Ranking nanobody variants against a Burkholderia antitoxin-domain protein

The target is an antitoxin Xre/MbcA/ParS-like toxin-binding domain-containing protein from Burkholderia.

Target sequence: MNACRCGACRSDCMIKRLPDDVWNRLVSLVQQMVDESGEPEGFDARKWLCTWLHEEVPSLGWKKPVAYLDTTDGEALVIATLKSLQSGAYR

Starting nanobody, numbered sequentially rather than by an antibody scheme: QLQLVESGGGLVQAGGSLRLSCTASGSSKNMGWFRQGPGKEREFVAVINVDLGFKYYVDSVKGRFTISRDNAKNTLYLQMNSLKSEDTAVYYCAAALGAYDDFGYWGKGTRVTVSS

Every structure and binding outcome here is a computed prediction, not a measurement.

The first design carries Lys55→Tyr, and its predicted hold on the target is far weaker. Binder Lys55 forms a salt bridge with target Glu39, which neutral tyrosine cannot reproduce. The variant has no reliable pose, so blaming the lost charge is an inference. The starting sequence remains the reference, the best design so far.

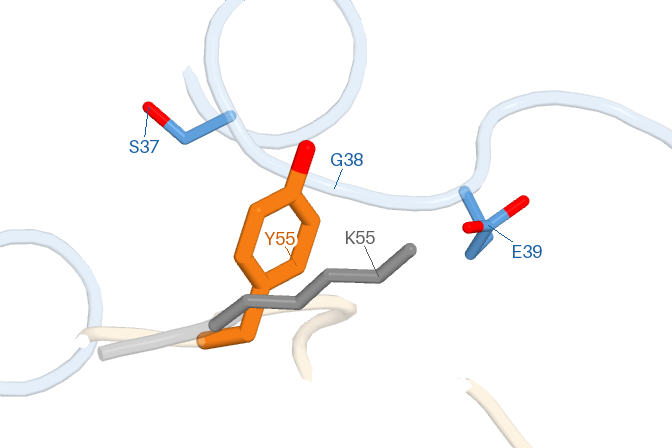
Lys55→Tyr overlaid on the reference pose near target Ser37, Gly38 and Glu39, with the old side chain gray, the new orange and target residues blue. Here and below, any dashes link polar atoms that lie close in one sampled model; the text goes by what most predictions agree on, which may be fewer bonds.

Per the model, Asn30→Arg probably enhances recognition greatly. Asparagine hydrogen-bonds to target Tyr90, whereas the longer arginine both bonds to its backbone and lies against it. This seems to outweigh losses elsewhere, including binder Lys29's salt bridge to target Glu55. This design becomes the reference.

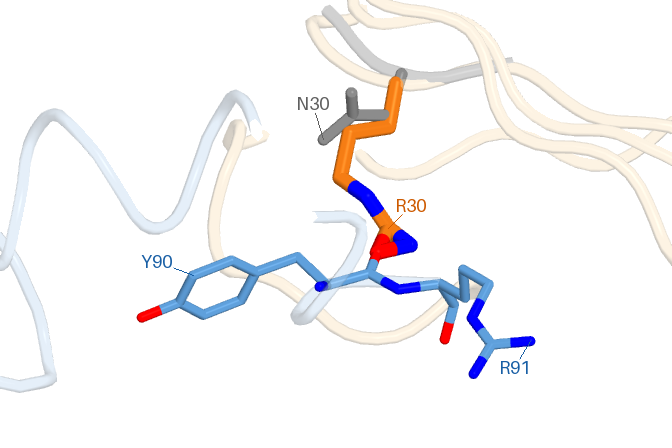
Asn30→Arg beside target Tyr90 and Arg91.

What Ala99→Tyr does to predicted binding is leave it about as it is. Alanine only grazes target Leu85 and Tyr90, while tyrosine hydrogen-bonds to target Trp48 and packs against Trp48, Trp52 and Leu85. Why the added contact brings no gain is unclear, and the reference stays.

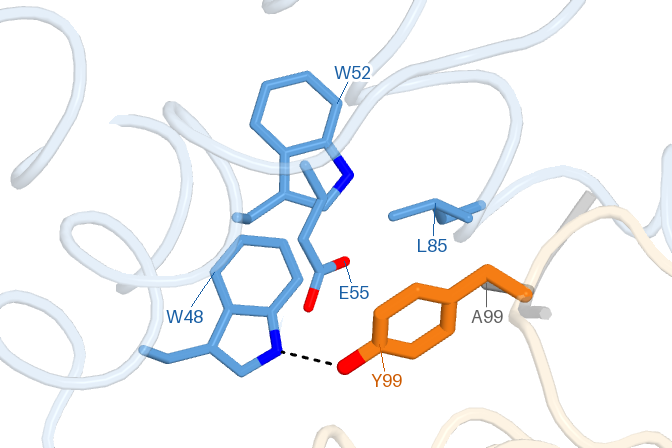
Ala99→Tyr with target Trp48, Trp52 and Leu85.

Once Tyr100→Val is made, the modelled interaction is severely undermined. Tyrosine hydrogen-bonds to the target's Trp52 and Thr81 backbone and rests on its Val57, Pro58, Thr81, Leu85 and Tyr90. Valine, short and without a hydroxyl, scarcely reaches the target, which likely explains the loss. Binder Tyr100 is kept.

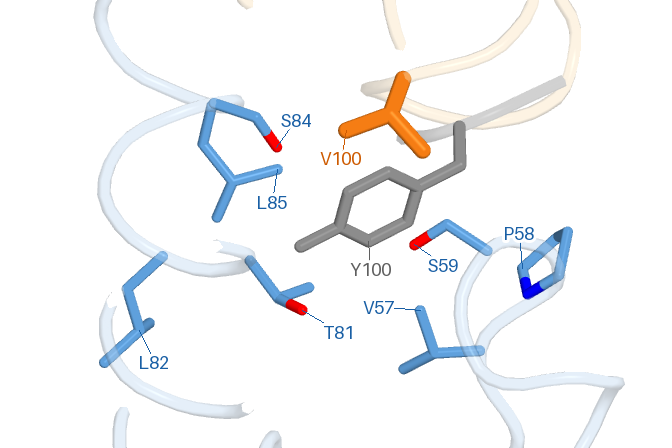
Tyr100→Val with target Val57, Pro58, Thr81 and Leu85.

For Ala99→Tyr with Phe103→Tyr, the affinity prediction is an improvement over the reference. Binder Tyr99 again engages target Trp48, Trp52 and Leu85, and either ring at 103 lies against target Arg91. Since Ala99→Tyr alone is neutral, Phe103→Tyr appears to help, at least in its company, though the contacts do not show how. Both mutations carry forward.

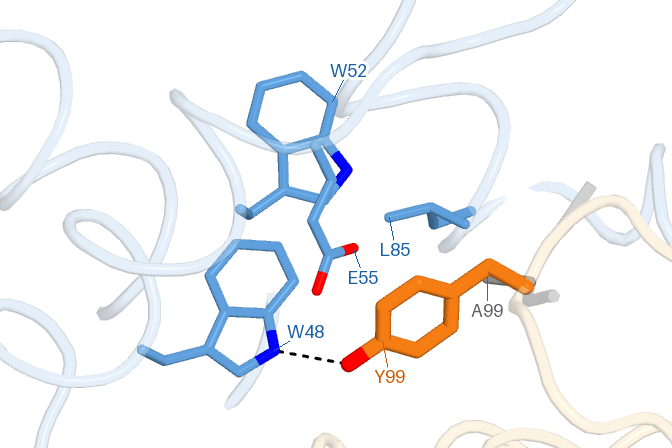
Ala99→Tyr in the double mutant, with target Trp48, Trp52 and Leu85.

Predicted affinity after Phe54→Leu and Tyr99→His stands below that of the reference. Leucine keeps phenylalanine's contacts with target Met33, Leu85 and Gln86 but loses Val34, Ser37 and Gly38. Histidine keeps target Leu85 but gives up Trp48 and Trp52. Either smaller side chain could be responsible, and neither is retained.

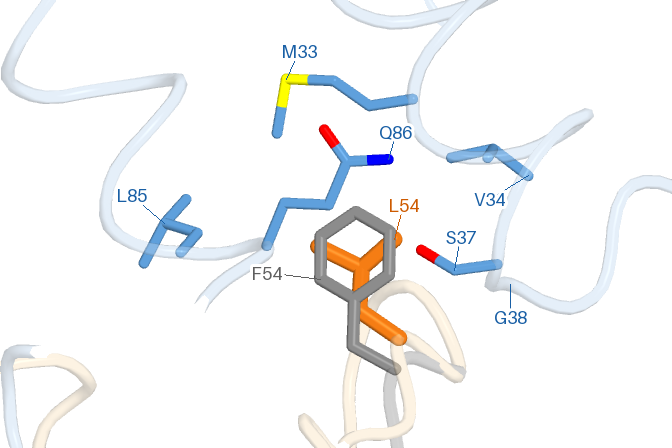
Phe54→Leu with target Met33, Val34, Leu85 and Gln86.

With Leu52→Gln and Tyr99→Trp, the binder's predicted hold is far weaker. In the reference, binder Leu52 nestles against target Val34, Phe43 and Trp48. Polar glutamine may suit that greasy patch poorly, and tryptophan at 99 adds bulk while removing a hydroxyl. No dependable pose emerges to separate these explanations, and both mutations are dropped.

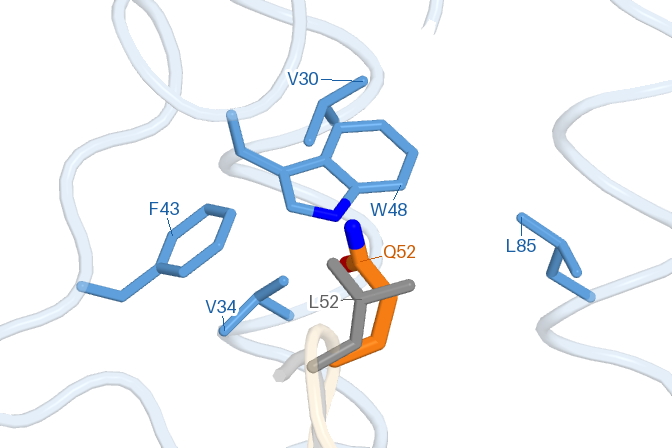
Leu52→Gln overlaid on the reference pose, with target Val34, Phe43 and Trp48.

According to the model, Phe54→Asp probably impairs recognition severely. Phenylalanine covers a largely nonpolar target surface that includes Met33, Val34 and Leu85. Burying a carboxylate there would plausibly be costly, although the variant cannot be placed with confidence. The reference stands.

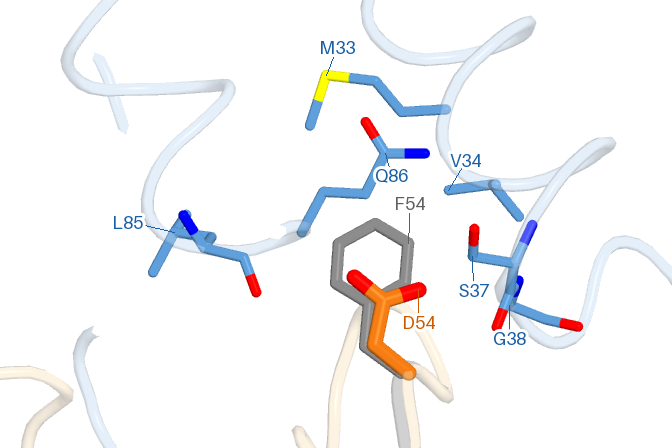
Phe54→Asp overlaid on the reference pose, with target Met33, Val34 and Leu85.

What Leu52→Phe and Phe54→Leu together do to predicted binding is weaken it sharply. The original residues both touch target Val34, and exchanging them leaves no trustworthy pose. Because the binder's composition is unchanged, the result suggests that shape matters here as well as hydrophobicity. The swap is discarded.

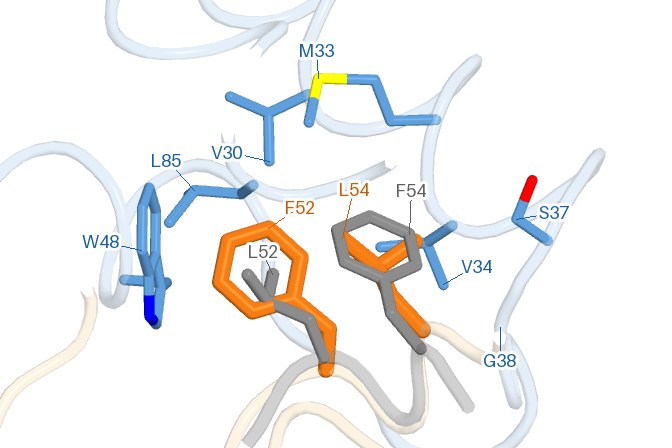
Leu52→Phe and Phe54→Leu with target Met33, Val34, Trp48 and Leu85.

Once Phe54→Gly is made, the computed interaction is undermined. The ring's packing gives way to a hydrogen bond from the glycine backbone to target Gln86, apparently too little compensation. Binder Arg30 and Phe44 also lose contacts with the end of the target chain. The reference keeps Phe54.

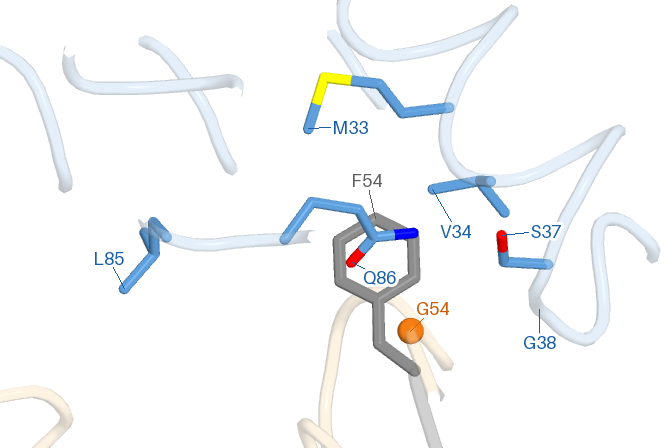
Phe54→Gly with target Met33, Val34, Leu85 and Gln86.

For Phe54→Trp, the affinity prediction is a steep decline from the reference. Tryptophan is also aromatic, but may be too large for the space phenylalanine occupies between the target helices bearing Met33 and Leu85. Without a reliable pose, crowding remains a guess. The mutation is dropped.

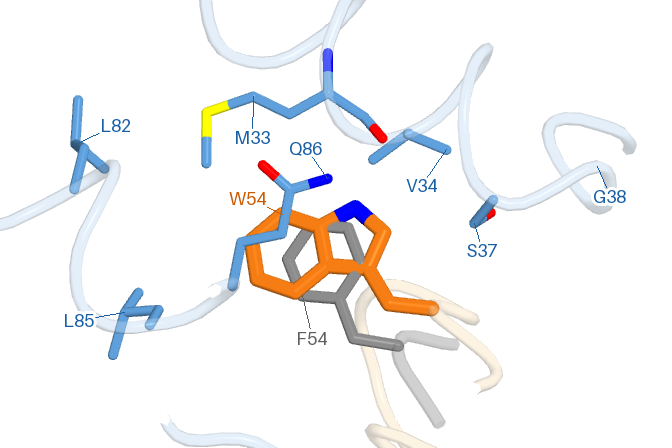
Phe54→Trp with target Met33, Val34, Leu82 and Leu85.

Predicted affinity after Asn49→Val stands above that of the reference. Asparagine has no consistent target contact, and valine only brushes target Leu85. The benefit may be indirect, with a nonpolar residue here helping other side chains settle: binder Tyr100 gains packing against target Trp52 and Thr81 and a bond to the Thr81 backbone, though binder Asp51 eases off target Trp48. This design is the new reference.

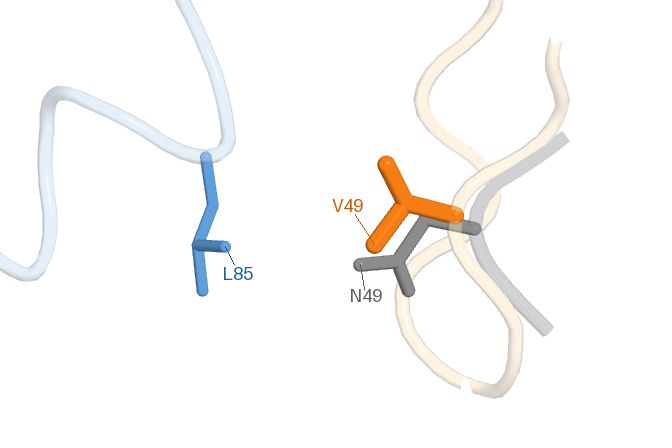
Asn49→Val beside target Leu85.

In the Asp51→Asn design, the binder's modelled hold is essentially unchanged. Both residues only skim target Phe43 and Trp48, and asparagine also grazes target Glu39. The charge seems to matter little at so light a contact, and the reference stays.

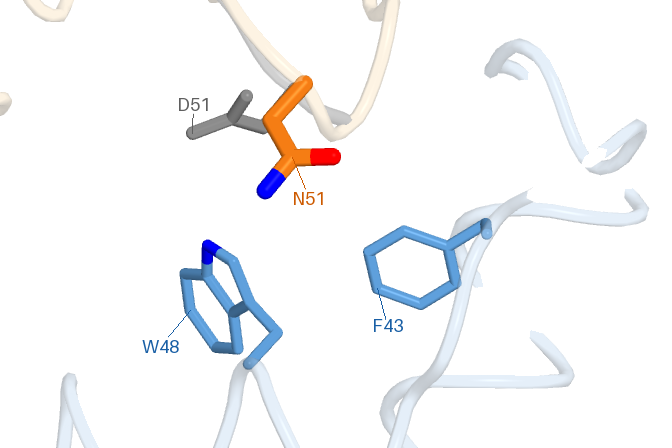
Asp51→Asn with target Phe43 and Trp48.

Per the model, Phe54→Leu with Lys55→Asn probably impairs recognition greatly. Leucine loses target Gly38 and Gln86, and position 55 trades its salt bridge with target Glu39 for a backbone hydrogen bond to target Ser37. Binder Arg30 also lets go of target Tyr90 and Arg91. Neither mutation carries forward.

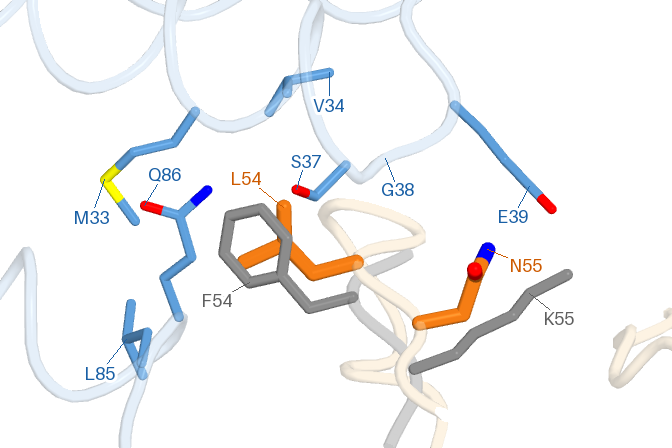
Phe54→Leu and Lys55→Asn with target Met33, Ser37, Glu39 and Leu85.

Made alone, Phe54→Leu leaves predicted binding about as it is. Leucine packs only against target Met33 and Leu85, which apparently suffices, while binder Lys55 gains a backbone bond to target Ser37. This points to Lys55→Asn as the damaging change in the preceding design, at least alongside leucine. It also casts suspicion on the earlier Tyr99→His, though that was made on a different reference. Binder Phe54 stays.

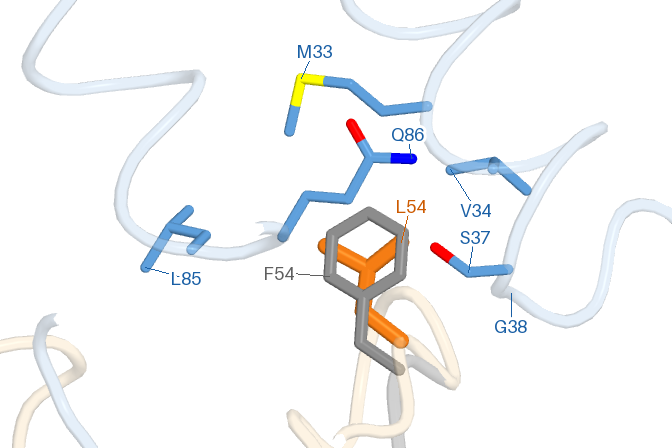
Phe54→Leu with target Met33, Ser37 and Leu85.

Once Val49→Met is made, the modelled interaction is preserved at about the reference level. The longer methionine reaches target Leu85 and Tyr90, but binder Arg30 loses its bond to the target Tyr90 backbone and binder Tyr99 leaves target Trp52. Gains and losses may cancel, and valine is kept.

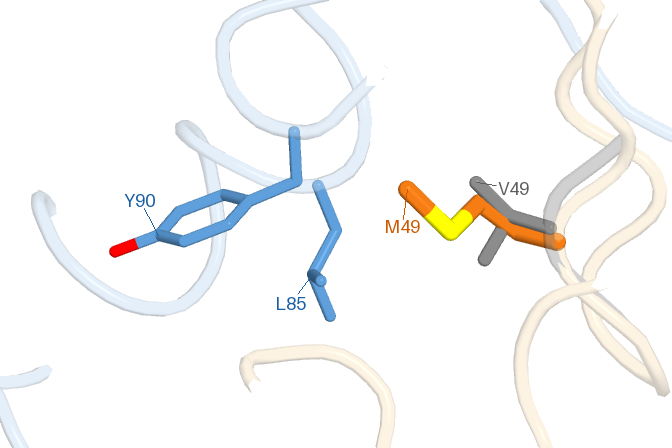
Val49→Met with target Leu85 and Tyr90.

For Asp51→Gly with Tyr99→Asn, the affinity prediction is a decline from the reference. Position 51 makes only glancing contact either way, while asparagine at 99 retains target Leu85 but loses the hydrogen bond and aromatic packing at the target's tryptophans. That loss is the likelier cause, though neither mutation is tested alone. Both are dropped.

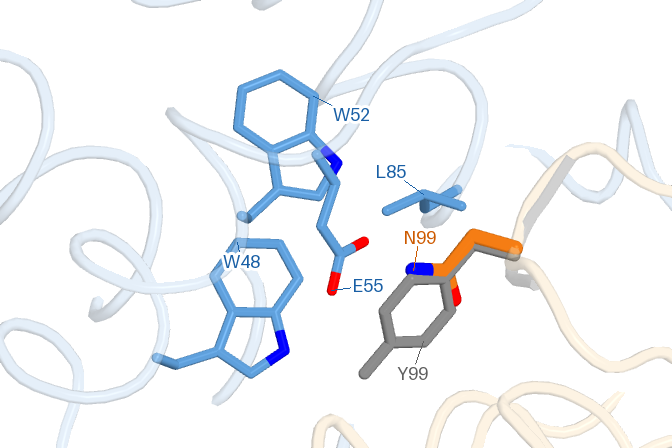
Tyr99→Asn with target Trp48, Trp52 and Leu85.

The best design overall carries Asn30→Arg, Asn49→Val, Ala99→Tyr and Phe103→Tyr. It is predicted to bind far better than the start, with a confidently modelled interface.

Final sequence: QLQLVESGGGLVQAGGSLRLSCTASGSSKRMGWFRQGPGKEREFVAVIVVDLGFKYYVDSVKGRFTISRDNAKNTLYLQMNSLKSEDTAVYYCAAALGYYDDYGYWGKGTRVTVSS

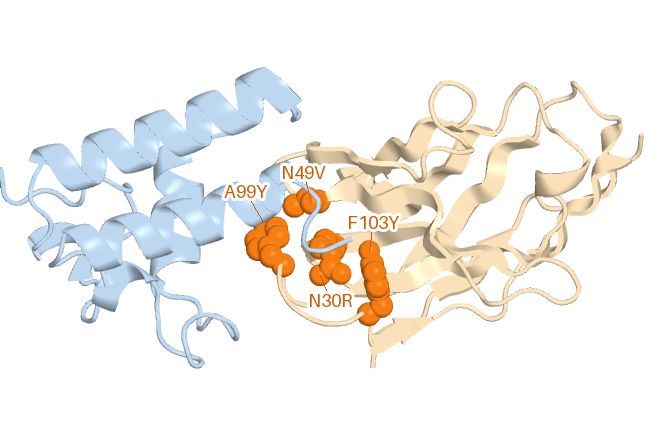
The whole final complex, with the target pale blue, the binder pale orange and side chains that differ from the start as orange spheres.

Against this target, the predictions favor a binder that covers the nonpolar surface around target Leu85 with well-sized side chains. Binder Leu52 fits against target Val34, Phe43 and Trp48, while phenylalanine or leucine at 54 meets target Met33. Binder Tyr99 and Tyr100 combine ring packing with hydrogen bonds to target Trp48 and Trp52, respectively, and position 49 does better with nonpolar valine or methionine. Around that patch, the predictions favor lysine at 55 facing target Glu39, arginine at 30 along target Tyr90 and Arg91, and, together with binder Tyr99, tyrosine at 103. Position 51 accepts aspartate or asparagine.

The predictions disfavor removing the binder's positive charge at 55, shrinking its Tyr100 to valine, or placing aspartate, glycine or tryptophan at 54. Replacing binder Leu52 or Tyr99 also looks risky, though that evidence comes only from paired mutations.